# Fitting a helical minibinder to a nonpolar patch and its charged rim on MraZ

A nonpolar patch surrounded by charges poses a double problem. A binder must cover the patch closely enough to exclude water, while giving the charged groups at its edge either a partner or continued access to solvent. The transcriptional regulator MraZ of *Natranaerobius thermophilus* presents such a site, with leucines and phenylalanines bordered by lysines and acidic residues.

The target sequence is: MFMGEFRHSLDSKGRVIVPAKFRKGLGDNFVATRGLDNCIFVYPMNEWKVLEEKIRQLPLTKSDARAFSRFFLSGASECELDKQGRISLPSNLRDYAALQKDVVIIGVSNRVEIWSQEKWDNYQQQAESSFENIAEEIVDFDI

The starting binder, 64 residues long, is: SAAQEAVRRERRAQFEALFELLMRNAGDPEEAERIFDQHRRVEDESRARMREVERREEAERRAQ

Co-folded model of the target and the binder:
Amino acid sequence: MFMGEFRHSLDSKGRVIVPAKFRKGLGDNFVATRGLDNCIFVYPMNEWKVLEEKIRQLPLTKSDARAFSRFFLSGASECELDKQGRISLPSNLRDYAALQKDVVIIGVSNRVEIWSQEKWDNYQQQAESSFENIAEEIVDFDI
Amino acid sequence: SAAQEAVRRERRAQFEALFELLMRNAGDPEEAERIFDQHRRVEDESRARMREVERREEAERRAQ
């Protein structure tokens, strides 16, 4: 169970400290891949295998299912912590997430997410507005 | 524009919803197929709305 929000910096070699609170749950080896909202999803290996199995069960004769599968699998990279507790993020994932110096690392139940600080702050502001709109729509439609 | 950005946010939210639905239903291929079919319909509607927004904004620029 991952939860919390931590602010760190990406170094010149594309490494960032993983919060100590998350290290036990990630284990020795874990997988980083493209996330929704242009962030990076980081899964412990057991959770990655659950996701991979679910993707494998999709109806891959449909082009949309193949596109969905490629989104998560083609950029996936197995990672581990160095002696200082840092993850080295592949350049394709740093580019995808538009990572700069300032990053935010969050726990979201079964995964960790790594965000550009700018994108995270913007997302939170928009999410607060969207949540208010969704709640209003639910009341209006009685669903 | 603000109108275009609202449509883009909606499309991103639709992809997130697709992810959540598929992860809940991955072991049921008939349900997964229905989920992809519904997503395509919603995506087509969103694209049509984006074209309409773009058309209206172009017409407004020409009227200036």

In the starting complex, Phe15, Leu18, Phe19, Leu22 and Met23 of the binder's first helix and Phe36 of its second cover a target surface that includes Leu36, Leu51, Leu58, Phe68, Phe71 and Phe72. At the rim, binder Glu33 and Asp37 pair with target Lys62, and binder Arg40 pairs with target Asp64.

All structures and binding effects here are model predictions, and experiments might show otherwise. Each trial makes one change in the parent, meaning the best binder so far, and is judged against it.

## Trial 1: Ala26 to Asn

Changing Ala26 to Asn gives a design that ranks better and becomes the parent. In the loop between the helices, alanine rests against target Lys54, whereas asparagine only grazes it. The neighbouring binder Asn25 gains a backbone hydrogen bond to that lysine, while binder Phe19 and Met23 lose contact with target Leu51 and Phe68, respectively. The benefit may therefore come from an adjustment of the loop backbone.

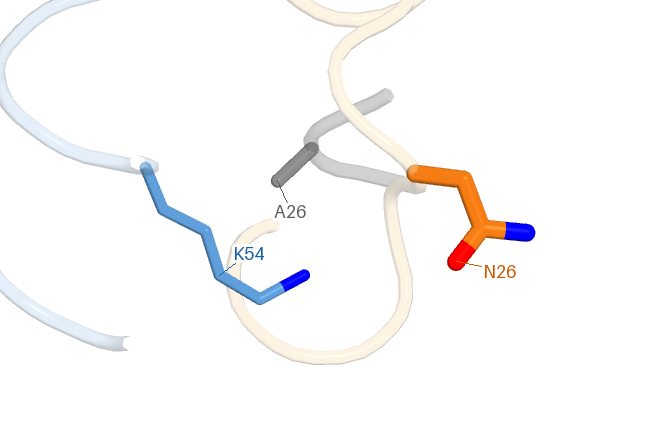
Ala26 to Asn beside target Lys54, with the old binder laid onto the new pose; the old side chain is gray, the new one orange and the target blue. Each close-up shows one of several predicted models, with close polar atoms joined by dashes; the discussion ignores those that don't recur across predictions.

## Trial 2: Glu16 to Lys

With Glu16 to Lys, predicted affinity rises, and the change is carried forward. Both side chains lie against target Leu36 from the first helix, but glutamate also places a negative charge near target Asp37. Lysine keeps the nonpolar contact and removes that repulsion, which is the likely source of the gain.

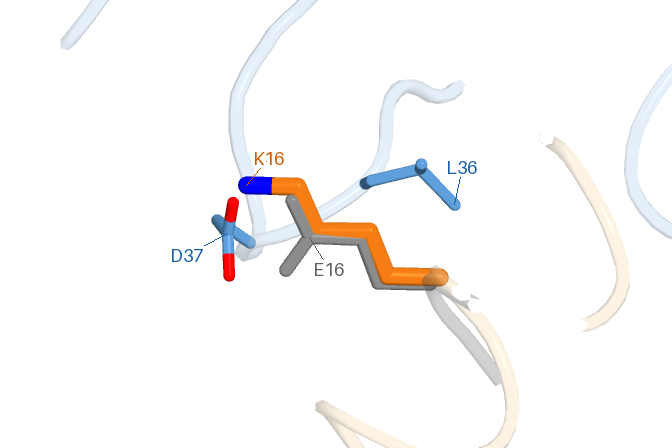
Glu16 to Lys, with target Leu36 and Asp37.

## Trial 3: Arg12 to Lys

Arg12 to Lys leaves the ranking about the same, so the parent stands. In this complex the arginine, on the first helix, has no consistent partner, and lysine merely brushes target Asp37 and Asn38. Exchanging one loosely engaged cation for another appears to matter little.

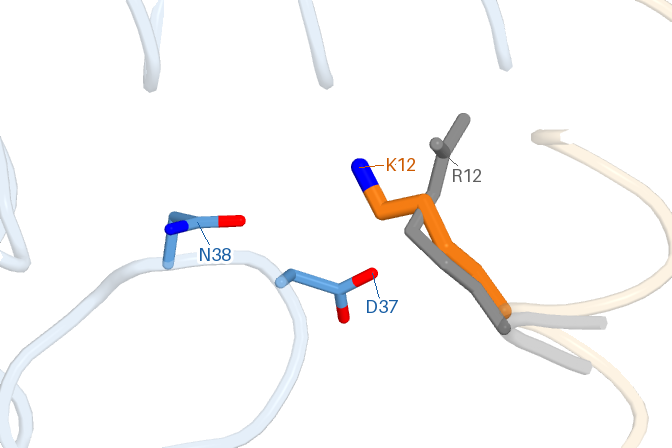
Arg12 to Lys, with target Asp37 and Asn38.

## Trial 4: Arg40 to His

Changing Arg40 to His is expected to reduce affinity, and arginine stays. From the second helix, it forms a salt bridge with target Asp64. The variant instead makes a backbone hydrogen bond to that aspartate, and binder His39 also gains a hydrogen bond to it. Histidine is shorter and mostly uncharged at neutral pH, and these bonds apparently do not make up for the ion pair.

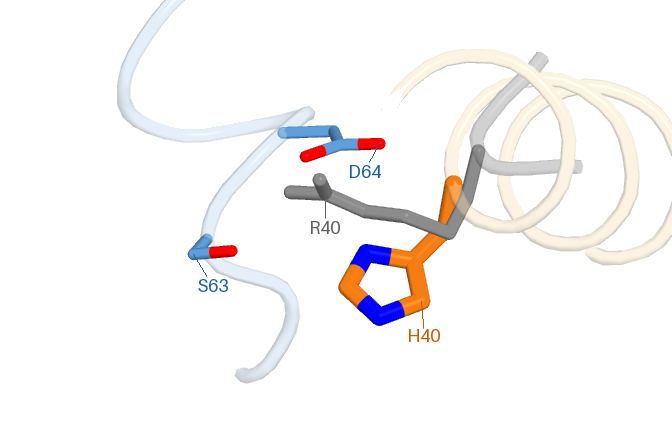
Arg40 to His, with target Ser63 and Asp64.

## Trial 5: Phe19 to Met

The Phe19 to Met variant ranks far worse and is set aside. The parent's ring projects from the first helix against target Leu36, Phe68 and Phe72; with methionine, the binder cannot be placed reliably. Methionine is nonpolar too, but it is flexible and lacks a broad, flat face. The result suggests that this aromatic patch selects for shape as well as hydrophobicity.

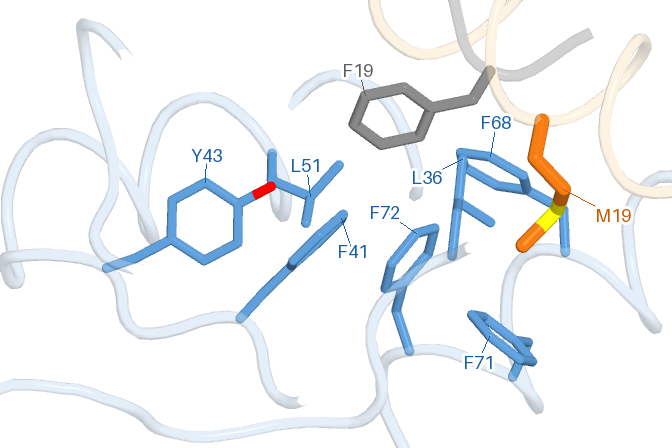
Phe19 to Met among target residues including Leu36, Phe41, Phe68 and Phe72.

## Trial 6: Phe36 to Tyr

Predicted affinity falls sharply with Phe36 to Tyr, so phenylalanine is retained. This second-helix ring nestles among target Leu58, Pro59, Asp64, Ala65 and Phe68. Tyrosine adds only a hydroxyl, yet no convincing complex is predicted. A plausible reading is that the snug site has no room for the extra group, or would bury it without a hydrogen-bond partner.

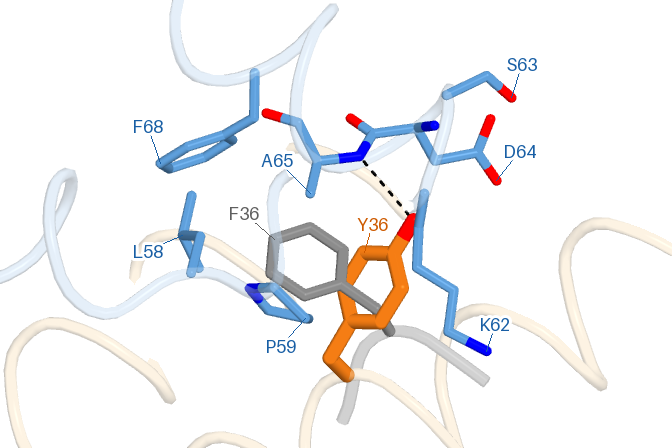
Phe36 to Tyr among target residues including Leu58, Pro59, Ala65 and Phe68.

## Trial 7: Glu43 to Lys

Glu43 to Lys is expected to enhance affinity greatly, and this variant becomes the parent. The glutamate, on the second helix, has no lasting contact with the target. Lysine forms salt bridges with target Asp64 and Asp142, donates a hydrogen bond to the Asp142 backbone, and lies along Asp142 and Ile143.

The effect spreads: binder Phe15 now reaches target Ile138 and Ile143, and binder His39 hydrogen-bonds to the Ile143 backbone. A positive charge between acidic groups probably helps hold the target's C-terminal tail against the binder, where a negative charge could not.

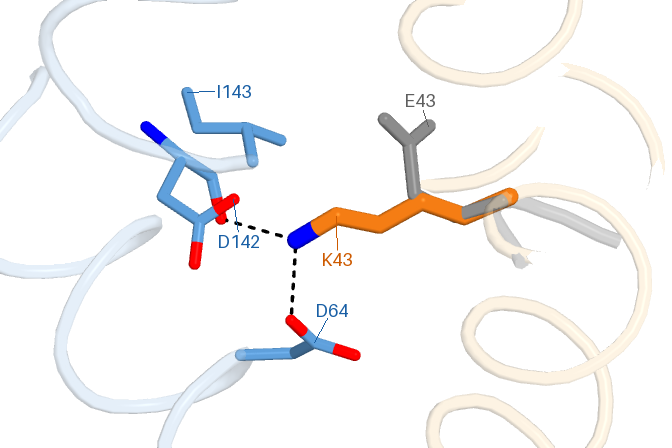
Glu43 to Lys, with target Asp64, Asp142 and Ile143 and the old binder laid onto the new pose.

## Trial 8: Arg12 to Lys

Made in the current parent, Arg12 to Lys is predicted to be harmless but brings no gain, and it is not adopted. Here the arginine has salt bridges to target Glu128 and Glu132. Lysine keeps neither, and binder Phe15 loses its contact with target Ile138. The contacts alone do not explain the unchanged ranking, although ion pairs exposed to water often contribute little.

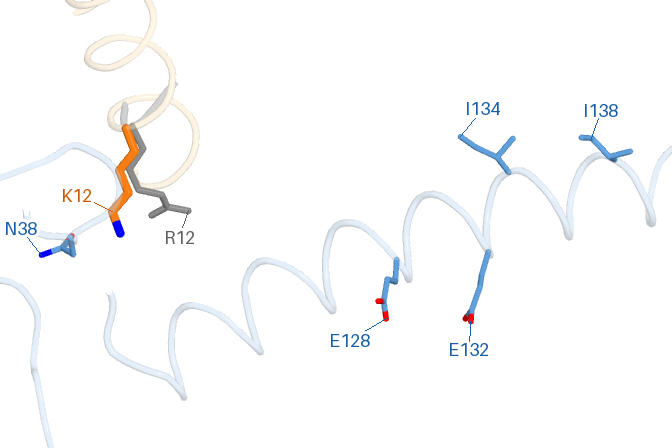
Arg12 to Lys, with target residues including Glu128, Glu132 and Ile138.

## Trial 9: Ala32 to Val

Predicted affinity holds about steady with Ala32 to Val, and the parent is unchanged. Alanine, early in the second helix, scarcely reaches target Pro59, while the larger valine sits against it. Binder Glu33 gains a salt bridge to target Lys62, binder Phe36 meets that lysine, and binder Arg12 meets target Ile138. However, Phe36 loses contact with target Phe68, so gains and losses may cancel.

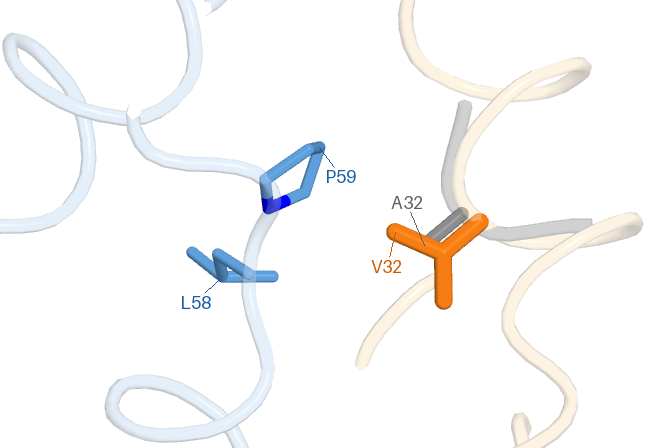
Ala32 to Val, with target Leu58 and Pro59.

## Trial 10: His39 to Val

His39 to Val is predicted to be very harmful and is not kept. The histidine, on the second helix, touches target Asp64 and Ile143 and hydrogen-bonds to the Ile143 backbone. Valine retains only the Asp64 contact. The binder also shifts, separating its Phe15 from target Leu36, Phe68 and Phe71. Losing a polar ring at the rim thus seems to disturb the nonpolar centre as well.

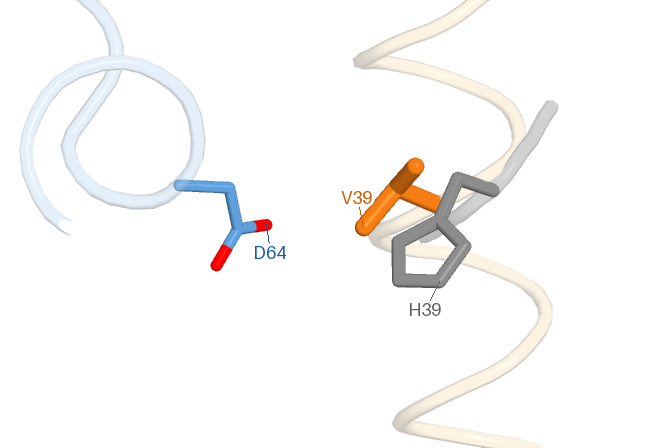
His39 to Val, with target Asp64 and the old binder laid onto the new pose.

## Trial 11: Arg9 to Gln

The Arg9 to Gln variant ranks about level with the parent, which stays. Arginine, early in the first helix, leans on target Glu128, whereas glutamine finds no regular partner. The salt bridge from binder Arg47 to target Asp142 also disappears. Both interactions are peripheral and appear dispensable.

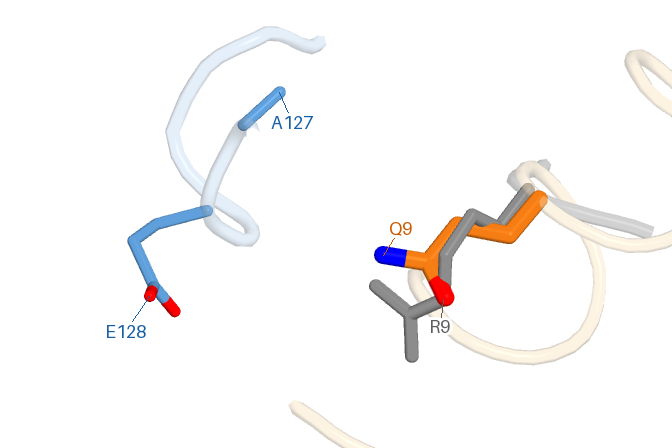
Arg9 to Gln, with target Ala127 and Glu128.

## Trial 12: His39 to Phe

With His39 to Phe, predicted affinity falls steeply, and histidine remains. The parent's contacts with target Asp64 and Ile143 give way to a complex too uncertain to interpret. Phenylalanine preserves a flat ring but is larger and, like valine, cannot donate a side-chain hydrogen bond. Together, the variants suggest that this position needs histidine's combination of size and polarity.

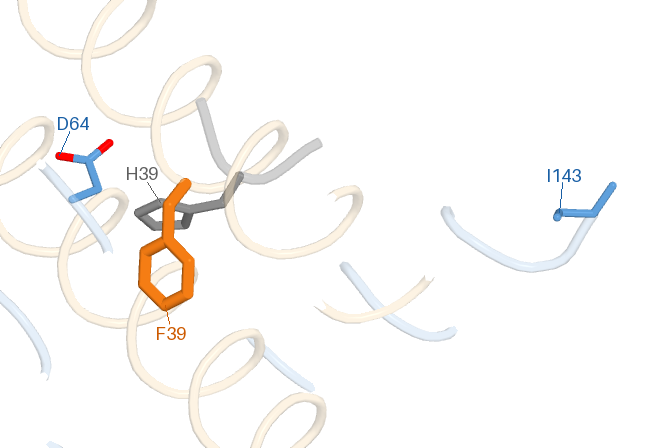
His39 to Phe, with target Asp64 and Ile143.

## Trial 13: Gly27 to Tyr

Changing Gly27 to Tyr makes the design rank worse, so the parent stands. The loop glycine only skims target Gln57, while tyrosine lies against target Leu51, Lys54, Ile55 and Phe68 in a shifted complex. Binder Phe19, Glu20 and Met23 gain contacts with target Gly35, Leu36 and Phe41, respectively, but binder Phe15 loses target Leu36, Phe72 and Ile138. The new ring seems to find its place at the expense of a better overall arrangement.

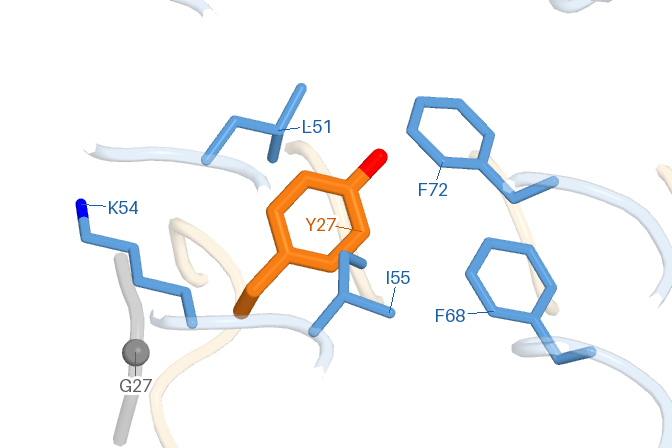
Gly27 to Tyr, with target Leu51, Lys54, Ile55, Phe68 and Phe72 and the old binder laid onto the new pose.

## Trial 14: Met23 to Arg

Met23 to Arg is expected to reduce affinity severely and is discarded. Near the end of the first helix, methionine rests on target Leu51 and Lys54 and makes a backbone hydrogen bond to the lysine. The arginine variant has no dependable binding geometry. Its charge would sit beside both a leucine and another cation, probably combining the cost of shedding water with repulsion.

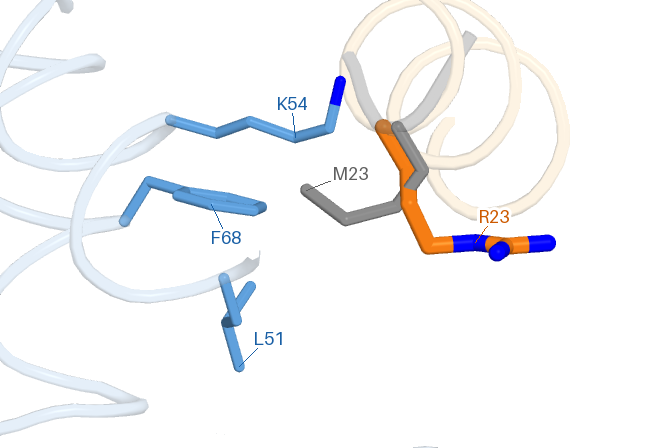
Met23 to Arg, with target Leu51, Lys54 and Phe68 and the variant laid onto the parent's pose.

## Trial 15: Arg8 to Tyr

Arg8 to Tyr has little effect on predicted affinity and is not carried forward. The first-helix arginine hardly meets target Ala135, whereas tyrosine covers Phe131, Ala135 and Ile138. Binder Glu5 and Arg9 also gain contacts nearby. In exchange, binder Phe15 loses target Ile138, and binder His39 and Lys43 lose their hydrogen bond and packing, respectively, with target Ile143. The variant appears to trade one hold on the target's C-terminal region for another.

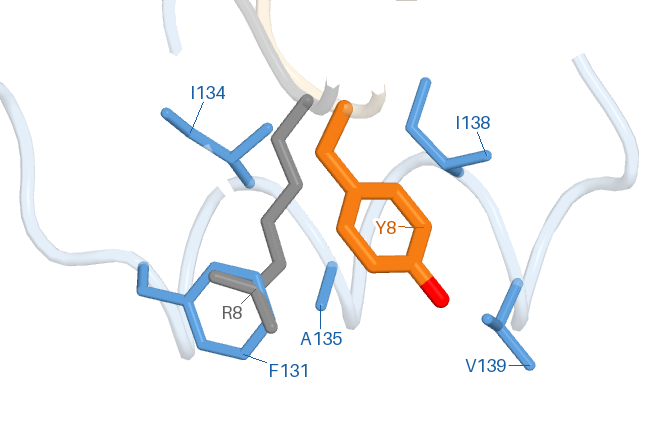
Arg8 to Tyr, with target residues including Phe131, Ala135 and Ile138.

## Trial 16: Phe36 to Asn

The Phe36 to Asn variant ranks far worse, leaving the parent in place. Without the ring that fits among target Leu58, Pro59, Asp64, Ala65 and Phe68, no trustworthy complex emerges. A small amide would leave space unfilled and bring polar atoms into largely nonpolar surroundings. Taken with the tyrosine result, this points to a need for a closely fitting, wholly nonpolar side chain.

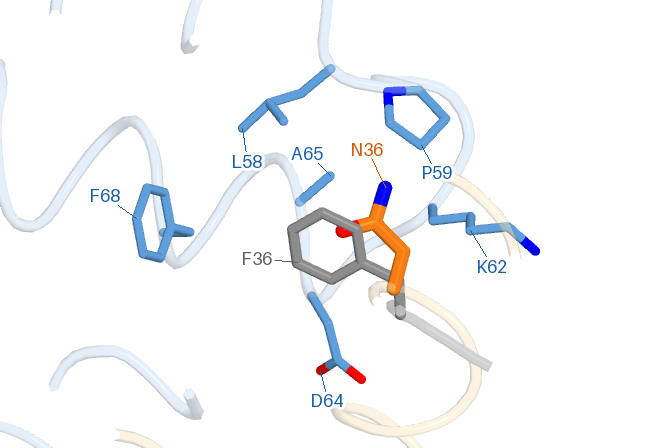
Phe36 to Asn, laid onto the parent's pose, with target residues including Leu58, Pro59, Ala65 and Phe68.

## Trial 17: Gly27 to His

Changing Gly27 to His is predicted to be neutral, and glycine stays. Histidine turns a glancing contact with target Gln57 into close packing and a hydrogen bond. Such a surface bond may be worth little more than the bonds to water it replaces. Since the loop can accept a side chain here, tyrosine's penalty more likely reflects the shifted complex than a strict need for glycine.

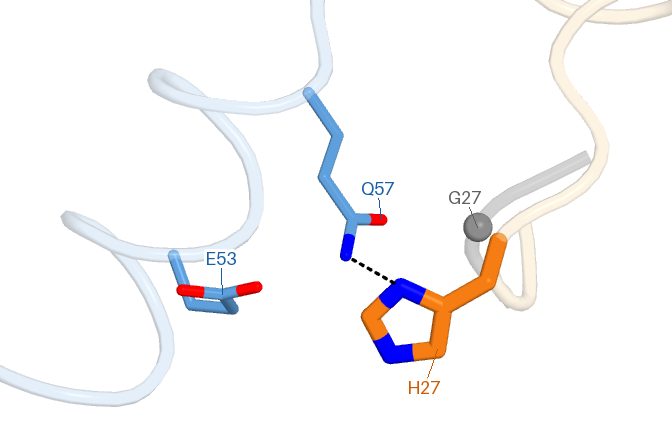
Gly27 to His, with target Glu53 and Gln57.

## Trial 18: Arg9 to His

With Arg9 to His, the ranking is essentially unchanged, and the parent is kept. Histidine gives up arginine's contact with target Glu128 and establishes no other. This agrees with the glutamine variant and suggests that the position contributes little to predicted binding.

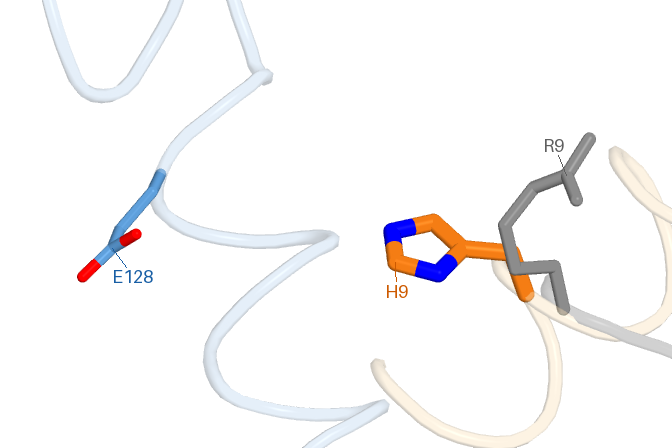
Arg9 to His, with target Glu128.

## Trial 19: Glu33 to Val

Glu33 to Val is predicted to be strongly harmful and is rejected. In the parent, this second-helix glutamate lies against target Pro59 and Lys62; with valine, the binder's placement becomes uncertain. Those modest contacts do not fully explain so large an effect. Valine removes a negative charge near the lysine, and its branching close to the backbone suits a helix poorly, so either may contribute.

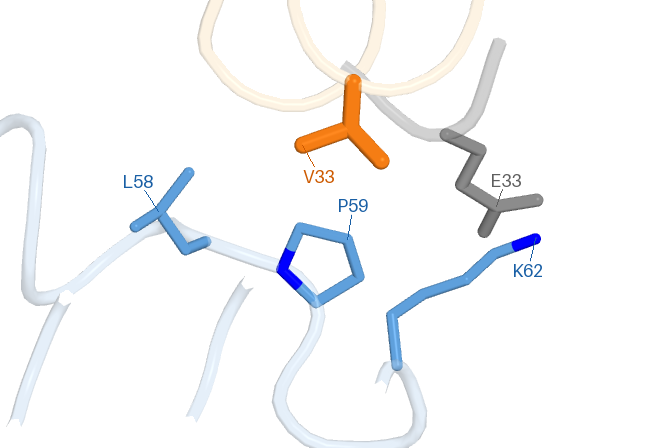
Glu33 to Val, with target Leu58, Pro59 and Lys62.

## Glu16 to Lys, Ala26 to Asn and Glu43 to Lys together

The best design is the one from trial 7, which carries these three changes, ranks far better than the start and has a confidently predicted interface.

Its sequence is: SAAQEAVRRERRAQFKALFELLMRNNGDPEEAERIFDQHRRVKDESRARMREVERREEAERRAQ

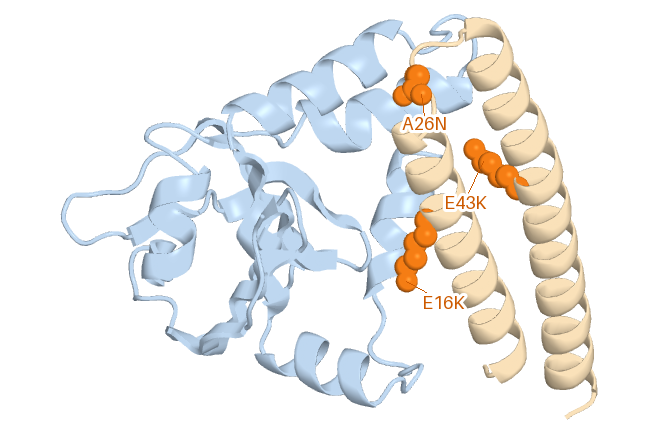
The whole final complex, with the target pale blue, the binder pale orange and the side chains that differ from the start as orange spheres.

## What this target wants from a binder

The predictions favor a closely fitted nonpolar centre. Binder positions 19 and 36 do best with phenylalanine among the residues tried, and position 23 prefers methionine to arginine. Binder Phe15, Leu18 and Leu22 complete the cover over target Phe68, although their importance is inferred from contacts alone.

At the rim, the predictions favor complementary charge: Lys16 near target Asp37, with which it forms a salt bridge in the final complex, Arg40 at target Asp64, and especially Lys43 between target Asp64 and Asp142. They also favor the binder's polar His39 against the target's tail, its Glu33 beside target Lys62, and asparagine at loop position 26. Binder positions 8, 9, 12 and 32 tolerate the changes tried without benefiting from them.

The changes to avoid, by the same predictions, are polar or charged groups in the centre, a flexible chain in place of the ring at 19, acidic residues at 16 or 43, nonpolar replacements at 33 or 39, and loop bulk that displaces the binder. Added contacts alone are a poor guide, because they can come at the cost of those already in place.